# Substitutions in a nanobody against a Curtobacterium DUF7426 protein

The target is a DUF7426 domain-containing protein from an unclassified Curtobacterium, and the sequence used may represent one domain of it. The site is a largely helical surface that mixes hydrophobic, polar and charged side chains.

Target sequence: MTFRDYYELADPLVLPIRGKGYEIPPATASAVVRYRKYQGLIERLQAGEEGVVITDADRITDDEYQRMFLGSALDEMRADGIHPGVIEHAATTAMGDAMAGREVAERMWNSIDPKASKPEPTPAPETDSTPSPSTDEATTTS

Starting nanobody (VHH), 113 residues: QVQLQESGGGLVQPGGSLRLSCAASGTTISRNNMGWYRQAPGKERELVASINFIGITTYAESVEGRFTISRDNVKNTLYLQMNSLKPEDTAMYYCRDYVGDSWGQGTQVTVSS

Here is the predicted structure of the unmutated complex.
């Protein structure tokens, strides 16, 4: 029995900006865990749970967030002069990929069209999406 | 220092459409759970739509299928597309940032013949 080459299995997230594909390193397990804990606190606040306090230790700065989900791609985007709002959109797309999978990430990436707010008939909920491994499986283009 | 500014309200006939915008500063909405609320005269403020950090949305039953919440992470702006408007949708509409516990000043939507 042989192990397949990792790169035959890899499906890296690649985000196209101004005709260049930025390959996003997989988020670390610690980044995913940290962000899940933070979002758990937010969900409790939204549910009206009393006594929930978001402390300074819980907070994640903009730079921390972007490094957690873009890794070295953040430095590449900054060096290329990519607009800070576009970098934030990329970071959030990478977060969606890490937390909820590639289909979610694609939806999040494509959702910035200002005209996309026109309702369409509600499709049947897709997918029993079994999340792919939290790293690396993506269709890279569109 | 969080500021949320709603716009896009107005007077519209039943069956019409409006798109509300909420421009945010001092907070980054791409990561936040955000919501739209409304308040009709003499009534309590009620949730209309929400969107969480990964884009999962919820809607009040009275608006489901007619309203769509979305956001533009580049412009840091939250939207509410309102179609098939009814007189019952007449209210002041507010956006909310749950993380900063902040509200906008509101934009009026009036649906009347």
């Amino acid at each position: 029995m042989t192990f397949r080459d990792y790169y035959e299995l890899a499906d890296p997230l690649v985000l196209p900006i101004r005709g260049k594909g930025y390959e996003i390193p997989p988020a670390t397990a610690s980044a995913v865990v940290r962000y899940r804990k933070y979002q758990g606190l937010i969900e409790r606040l939204q549910a009206g749970e009393e006594g929930v306090v978001i402390t300074d230790a819980d907070r994640i700065t903009d730079d921390e967030y972007q490094r957690m989900f873009l890794g070295s791609a953040l430095d590449e985007m900054r060096a290329d002069g990519i607009h800070p709002g576009v970098i934030e959109h990329a970071a959030t797309t990478a977060m969606g990929d890490a937390m909820a999978g590639r289909e979610v990430a694609e939806r999040m990436w494509n959702s910035i069209d200002p005209k996309a707010s026109k309702p369409e008939p509600t499709p049947a909920p897709e997918t029993d999406s079994t999340p792919s491994p939290s790293t690396d499986e993506a269709t890279t283009t569109s | 220092q969080v500021q949320l500014q709603e716009s896009g309200g107005g007077l519209v006939q039943p069956g019409g459409s409006l798109r509300l915008s909420c421009a945010a500063s001092g907070t980054t909405i791409s990561r936040n759970n955000m919501g739209w609320y409304r308040q009709a005269p003499g009534k309590e403020r009620e949730l209309v739509a929400s969107i969480n950090f990964i884009g999962i949305t919820t809607y009040a039953e009275s608006v489901e299928g007619r309203f769509t919440i979305s956001r533009d992470n580049v412009k840091n702006t939250l939207y509410l597309q309102m179609n098939s408007l009814k007189p019952e949708d007449t209210a002041m509409y507010y956006c909310r940032d749950y993380v900063g516990d902040s509200w906008g000043q509101g934009t009026q939507v009036t649906v009347s013949s």

Numbering is sequential along each chain and follows no antibody scheme. All structures and outcomes are computational predictions, untested by experiment.

At the start, CDR1 residues S30, R31 and N33 make polar contacts with target residues including D62, E88 and Q46. CDR2 meets target M95, CDR3 meets I42 and Q46, and framework residues 72 to 74 lie against G85, V86, H89 and I112. Each round alters the current lead, the best design so far, and is compared with it.

## Round 1: T28G and G55L

Against the target, the T28G/G55L variant is predicted to outperform the starting design. In CDR1, G28 gives up threonine's contact with target E88. In CDR2, L55 reaches target R107 and M108, where glycine had no steady partner. As the binder repositions, its I54 gains A100 and M108, while its S30 loses E88 and T92. Added hydrophobic burial is a plausible cause, although neither substitution is tested alone. Both are carried forward.

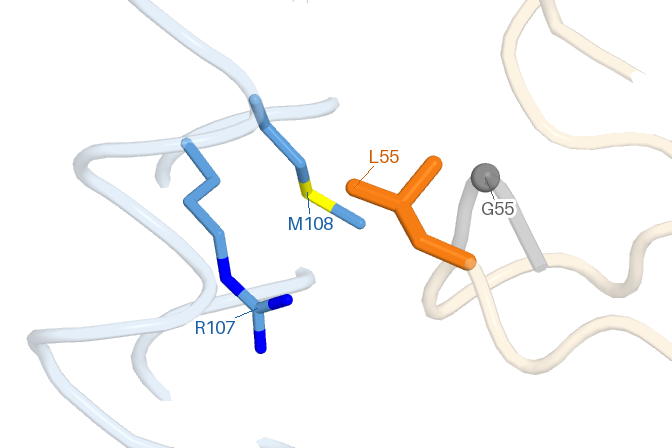
G55L beside target R107 and M108, with the old side chain in gray, the new one in orange and target residues in blue. In every panel, a dashed line is a polar contact in that particular model; the description keeps to bonds found in a majority of the models.

## Round 2: I54F

I54F in CDR2 is expected to lower affinity for the target. Isoleucine touches target A100 and M108, whereas phenylalanine spreads across Q39, M95, G96, M99, A100 and V104. The neighboring binder residue F53 loses M95 and M99, suggesting that the adjacent rings compete for one patch. The current lead stands.

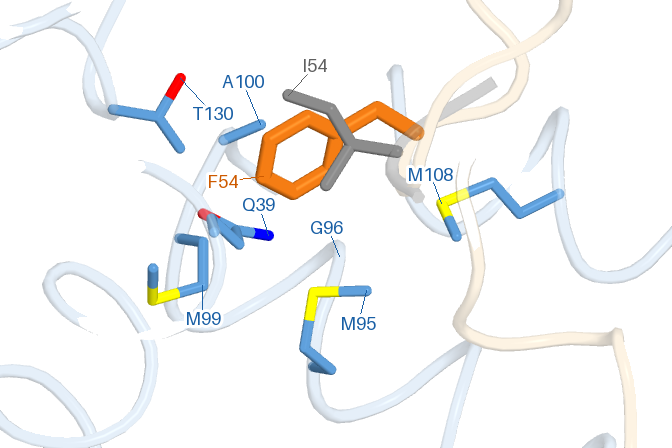
I54F with target residues including M95, G96, M99 and A100, the old binder laid onto the new pose.

## Round 3: V99N

The predicted binding outcome for V99N, relative to the current lead, is a gain. Valine in CDR3 touches only target I42. Asparagine keeps that contact and adds a hydrogen bond to target Q39 and a backbone hydrogen bond with R59. A small amide probably suits this partly polar surface because it can bond without much added bulk. N99 joins the current lead.

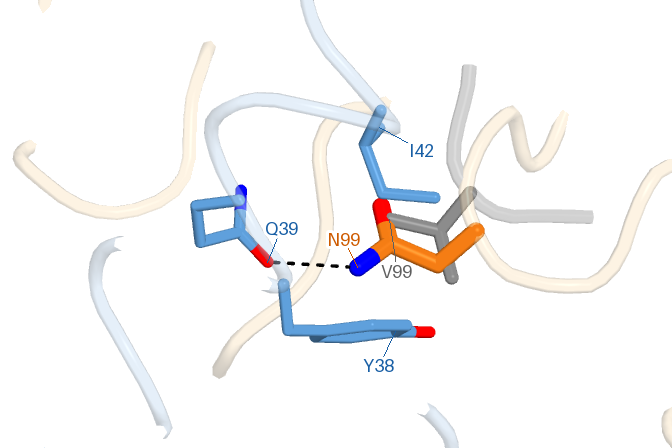
V99N with target Y38, Q39 and I42.

## Round 4: R31G and N99R

The R31G/N99R variant is predicted to perform far worse than the current lead. Binder R31 forms a salt bridge with target D62, bonds to the I60 backbone and lies against Y65; glycine offers only backbone bonds to Y35 and Q39. Binder R99 rests against target Y38 in place of asparagine's contacts with Q39, I42 and R59. Either loss could be responsible, and neither substitution is kept.

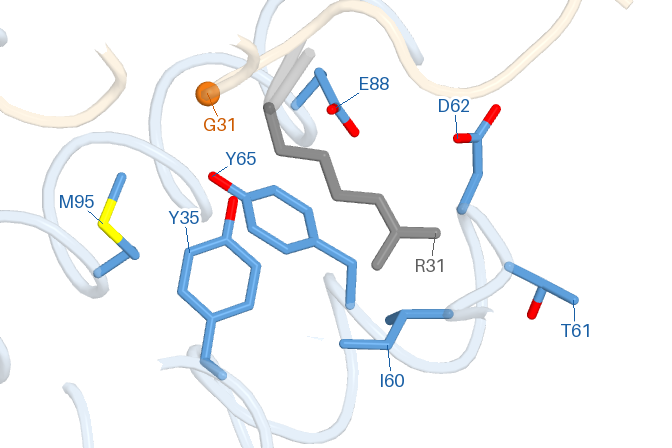
R31G with target residues including Y35, I60, D62 and Y65.

## Round 5: F53L and T58M

F53L with T58M, both in CDR2, is expected to lower affinity sharply. Leucine retains phenylalanine's contacts with target Y35, Q39 and M95 but misses M99, and binder L55 slips off R107. Binder position 58 has no steady partner in either form. These modest changes do not readily explain so large a loss. The pair is discarded.

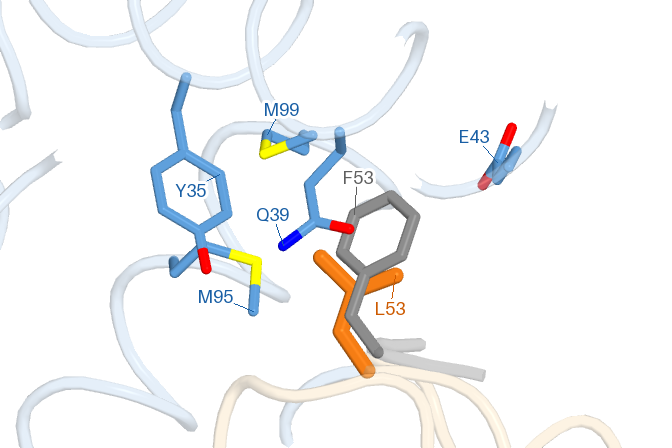
F53L with target Y35, Q39, E43, M95 and M99.

## Round 6: Y59N and Y98L

The computed outcome for Y59N with Y98L is a loss. Binder position 59, in CDR2, stays clear of the target. In CDR3, L98 keeps tyrosine's contact with target Q46 and adds a backbone bond to it. However, binder R31 loses its bonds to Y35 and I60, and N33 leaves I42. The disturbance to CDR1 may outweigh the local gain, and both tyrosines remain.

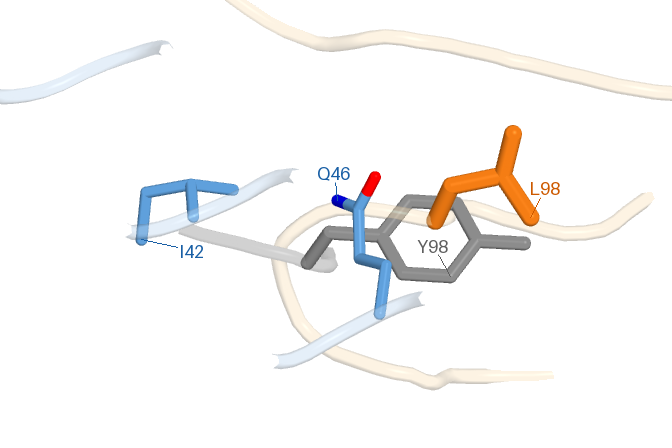
Y98L with target I42 and Q46.

## Round 7: I54K

The I54K variant is modelled as a poorer binder than the current lead. Lysine keeps isoleucine's contact with target A100 but loses M108. A charged amine is probably ill suited to this methionine-rich patch, where it would shed water without finding an acidic partner. The substitution is dropped.

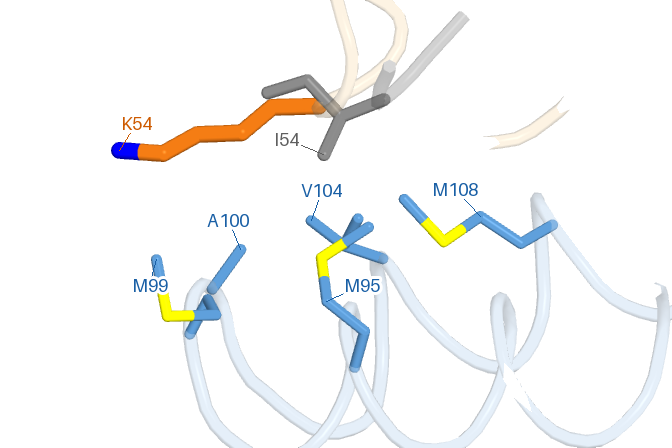
I54K with target M95, M99, A100, V104 and M108.

## Round 8: N33S and T57Q

N33S with T57Q is expected to weaken binding. Binder N33 hydrogen bonds to target Q39, E43 and Q46 and touches I42, while the shorter serine reaches only Q46. Position 57 in CDR2 makes no steady contact before or after. The reduced polar network is a likely contributor, though the substitutions are not separated. Neither is retained.

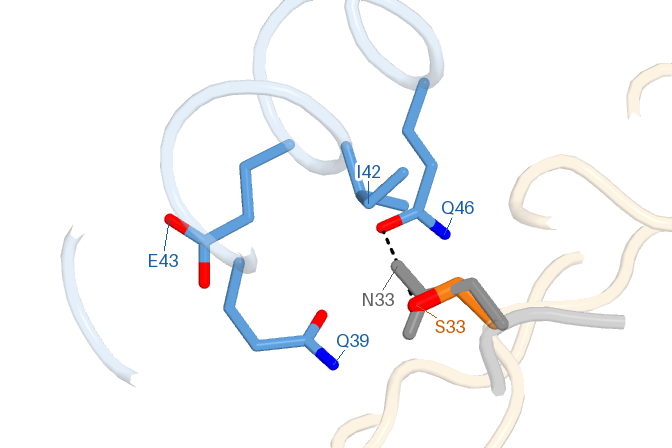
N33S with target Q39, I42, E43 and Q46.

## Round 9: Y59F and N99S

For Y59F with N99S, the predicted outcome is a large loss. Binder position 59 again makes no steady contact. S99 only grazes target Y38, I42 and R59, lacking asparagine's hydrogen bonds, and binder R31 loses its backbone bond to Y35. Serine may be too short for this site, but an indirect effect of Y59F cannot be excluded. The current lead is unchanged.

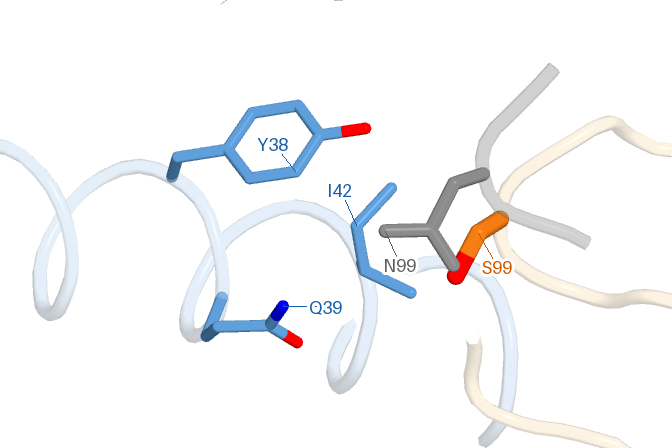
N99S with target Y38, Q39 and I42.

## Round 10: S30R and T58I

The S30R/T58I variant is predicted to perform on par with the current lead. Binder S30 hydrogen bonds to target E88 and T92, whereas arginine leans against E88 without forming a salt bridge. Binder T27 also gains contact with E88, perhaps compensating, and position 58 remains unengaged. The pair is not adopted.

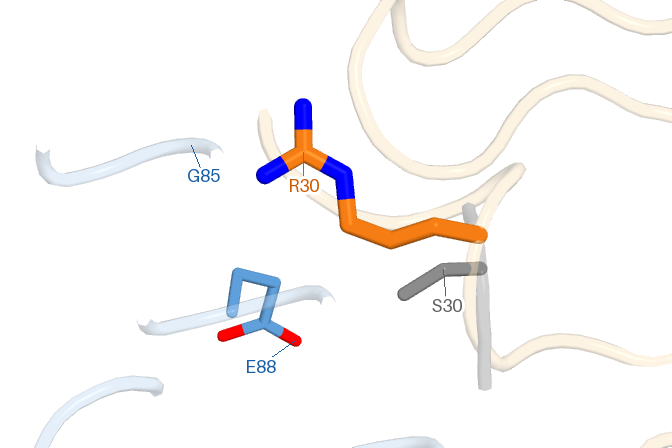
S30R with target G85 and E88, the old binder laid onto the new pose.

## Round 11: L55F

L55F is expected to reduce affinity. The ring keeps leucine's contact with target M108 but exchanges R107 for S111, and binder N99 loses its backbone bond with target R59. The bulkier side chain may displace the binder enough to affect CDR3. Leucine stays.

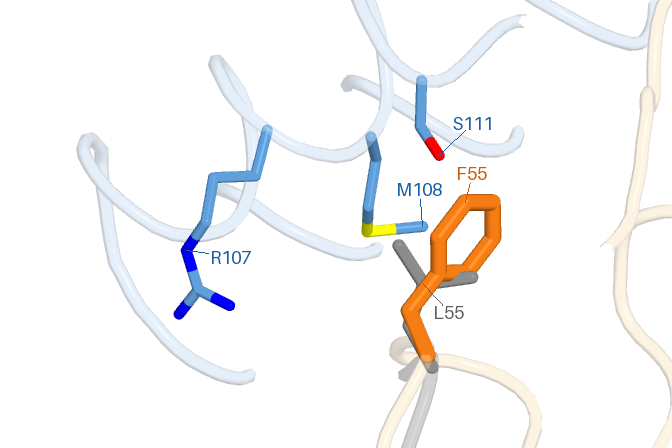
L55F with target R107, M108 and S111.

## Round 12: R31Y and Y59R

The modelled outcome for R31Y with Y59R is a severe loss. Binder Y31 still touches target Y65, but a neutral hydrogen bond replaces the salt bridge to D62, and the bond to the I60 backbone disappears. The new arginine at binder position 59 finds no steady partner. Lost charge pairing is a plausible cause, though it is not isolated here. Both substitutions are discarded.

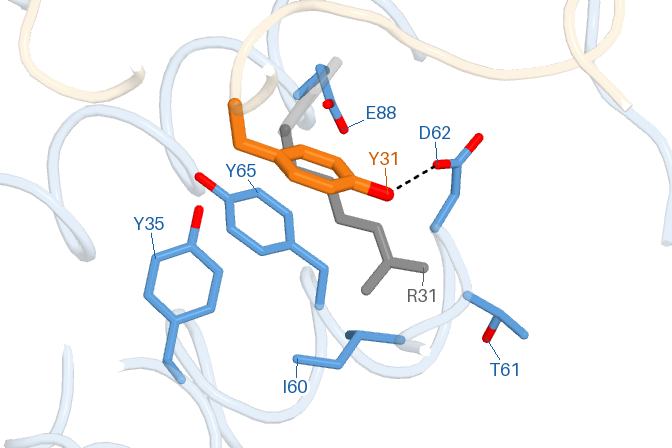
R31Y with target residues including I60, D62, Y65 and E88.

## Round 13: F53P and I54F

Against the target, the F53P/I54F variant is predicted to perform better than the current lead. Proline only brushes the surface that binder F53 covered, including target Y35, Q39 and M95. F54 now lies across target M95, G96, M99 and A100, while binder L55 loses R107. Since I54F was unfavorable beside F53 in round 2, proline may make room for the ring or shape the loop to present it. Both substitutions are carried forward.

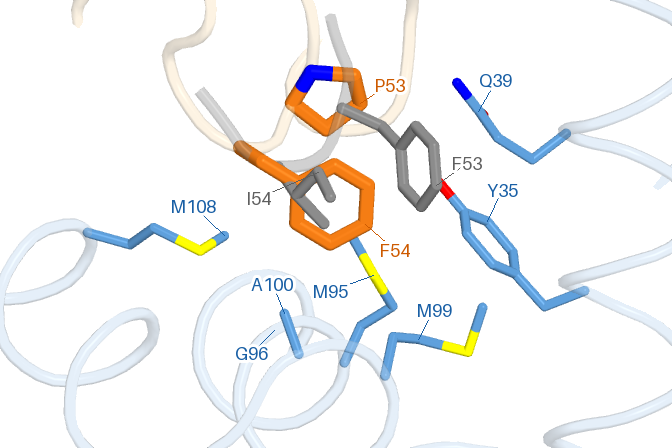
F53P and I54F with target residues including Y35, M95, G96, M99 and A100.

## Round 14: P53F

The reversion P53F is expected to lower affinity greatly. Phenylalanine makes fuller contact than proline with target Y35, Q39 and M95, yet binder R31 loses a salt bridge to E88 and N33 loses its bond to E43. This isolates the value of proline beside F54 and suggests that adjacent rings pull CDR1 out of place. P53 is retained.

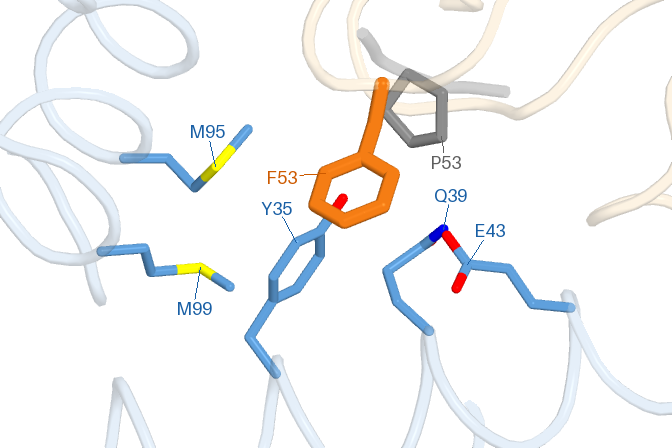
P53F with target Y35, Q39, E43, M95 and M99.

## Round 15: R31D

The predicted outcome for R31D is a large loss. In the current lead, binder R31 forms salt bridges with both D62 and E88 of the target. The aspartate variant cannot be placed reliably, so its contacts are unknown. Repulsion between the new carboxylate and those acids is a reasonable inference, and arginine stays.

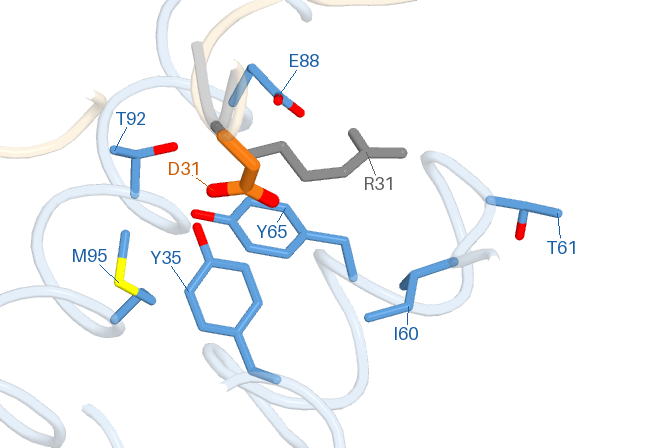
R31D with target residues including Y35, I60, Y65 and E88, the variant laid onto the earlier design's pose.

## Round 16: S50Y

The S50Y variant is predicted to fall short of the current lead. Serine in CDR2 just skims target Q46, while tyrosine presses against it, and binder N33 loses its hydrogen bond to that residue. The ring may crowd out a useful polar contact, a cost apparently not repaid by a new salt bridge between binder R19 and target D113. Serine is kept.

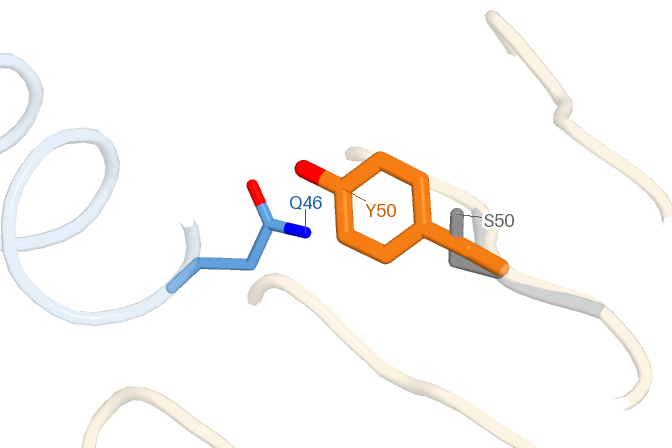
S50Y with target Q46, the old binder laid onto the new pose.

## Round 17: R31T and L55F

R31T with L55F is expected to decrease affinity. Threonine keeps only target Y65 among arginine's partners, while F55 touches M108 as leucine does. In the binder framework, N73 loses target H89 and V74 loses V86. The missing salt bridges probably matter, but L55F was unfavorable alone in round 11, so the cost cannot be apportioned. Neither is adopted.

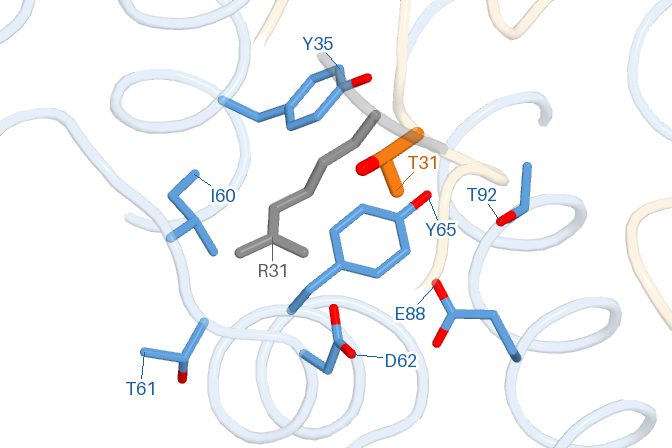
R31T with target residues including I60, D62, Y65 and E88.

## Round 18: F54T and Y98F

The computed outcome for F54T with Y98F is a loss. Threonine touches target M95, A100 and M108 but leaves G96 and M99 uncovered. Binder F98 meets target Q46 as tyrosine does, while G28 loses a backbone bond to D62 and S30 loses E88. Reduced hydrophobic coverage may contribute, though neither substitution is isolated. The current lead stands.

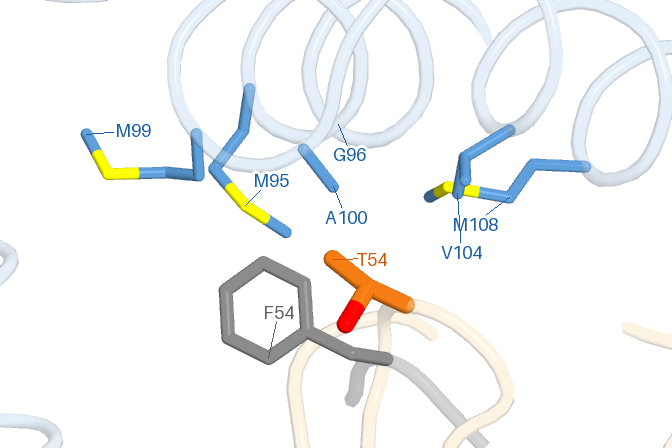
F54T with target M95, G96, M99, A100, V104 and M108.

## The final design

The best design overall comes from round 13 and carries T28G, F53P, I54F, G55L and V99N. It is predicted to bind far better than the starting nanobody, with a confidently modelled interface.

Final sequence: QVQLQESGGGLVQPGGSLRLSCAASGTGISRNNMGWYRQAPGKERELVASINPFLITTYAESVEGRFTISRDNVKNTLYLQMNSLKPEDTAMYYCRDYNGDSWGQGTQVTVSS

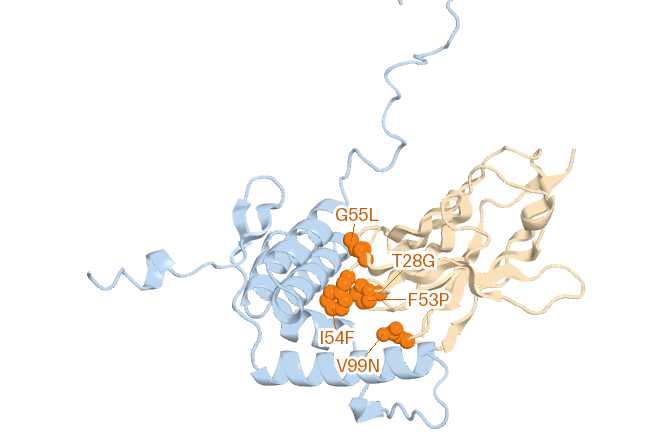
The whole final complex, with the target in pale blue, the binder in pale orange and side chains that differ from the start as orange spheres.

## What the target wants from a binder

The predictions favor arginine at binder position 31, paired with target D62 and E88, and asparagines at 33 and 99 along the target surface around Q39 and I42. The evidence for N33 comes only from a paired change. In CDR2, they favor proline at 53 together with phenylalanine at 54, covering target M95, G96, M99 and A100, and leucine at 55 against M108. Binder Y98 and framework residues 72 to 74 supply further contacts, while position 30 appears more tolerant.

The predictions disfavor an acid at binder position 31, lysine at 54, rings at 50 or 55, and phenylalanines at both 53 and 54. Added contact at one position tends not to help when it costs hydrogen bonds or salt bridges elsewhere in the interface.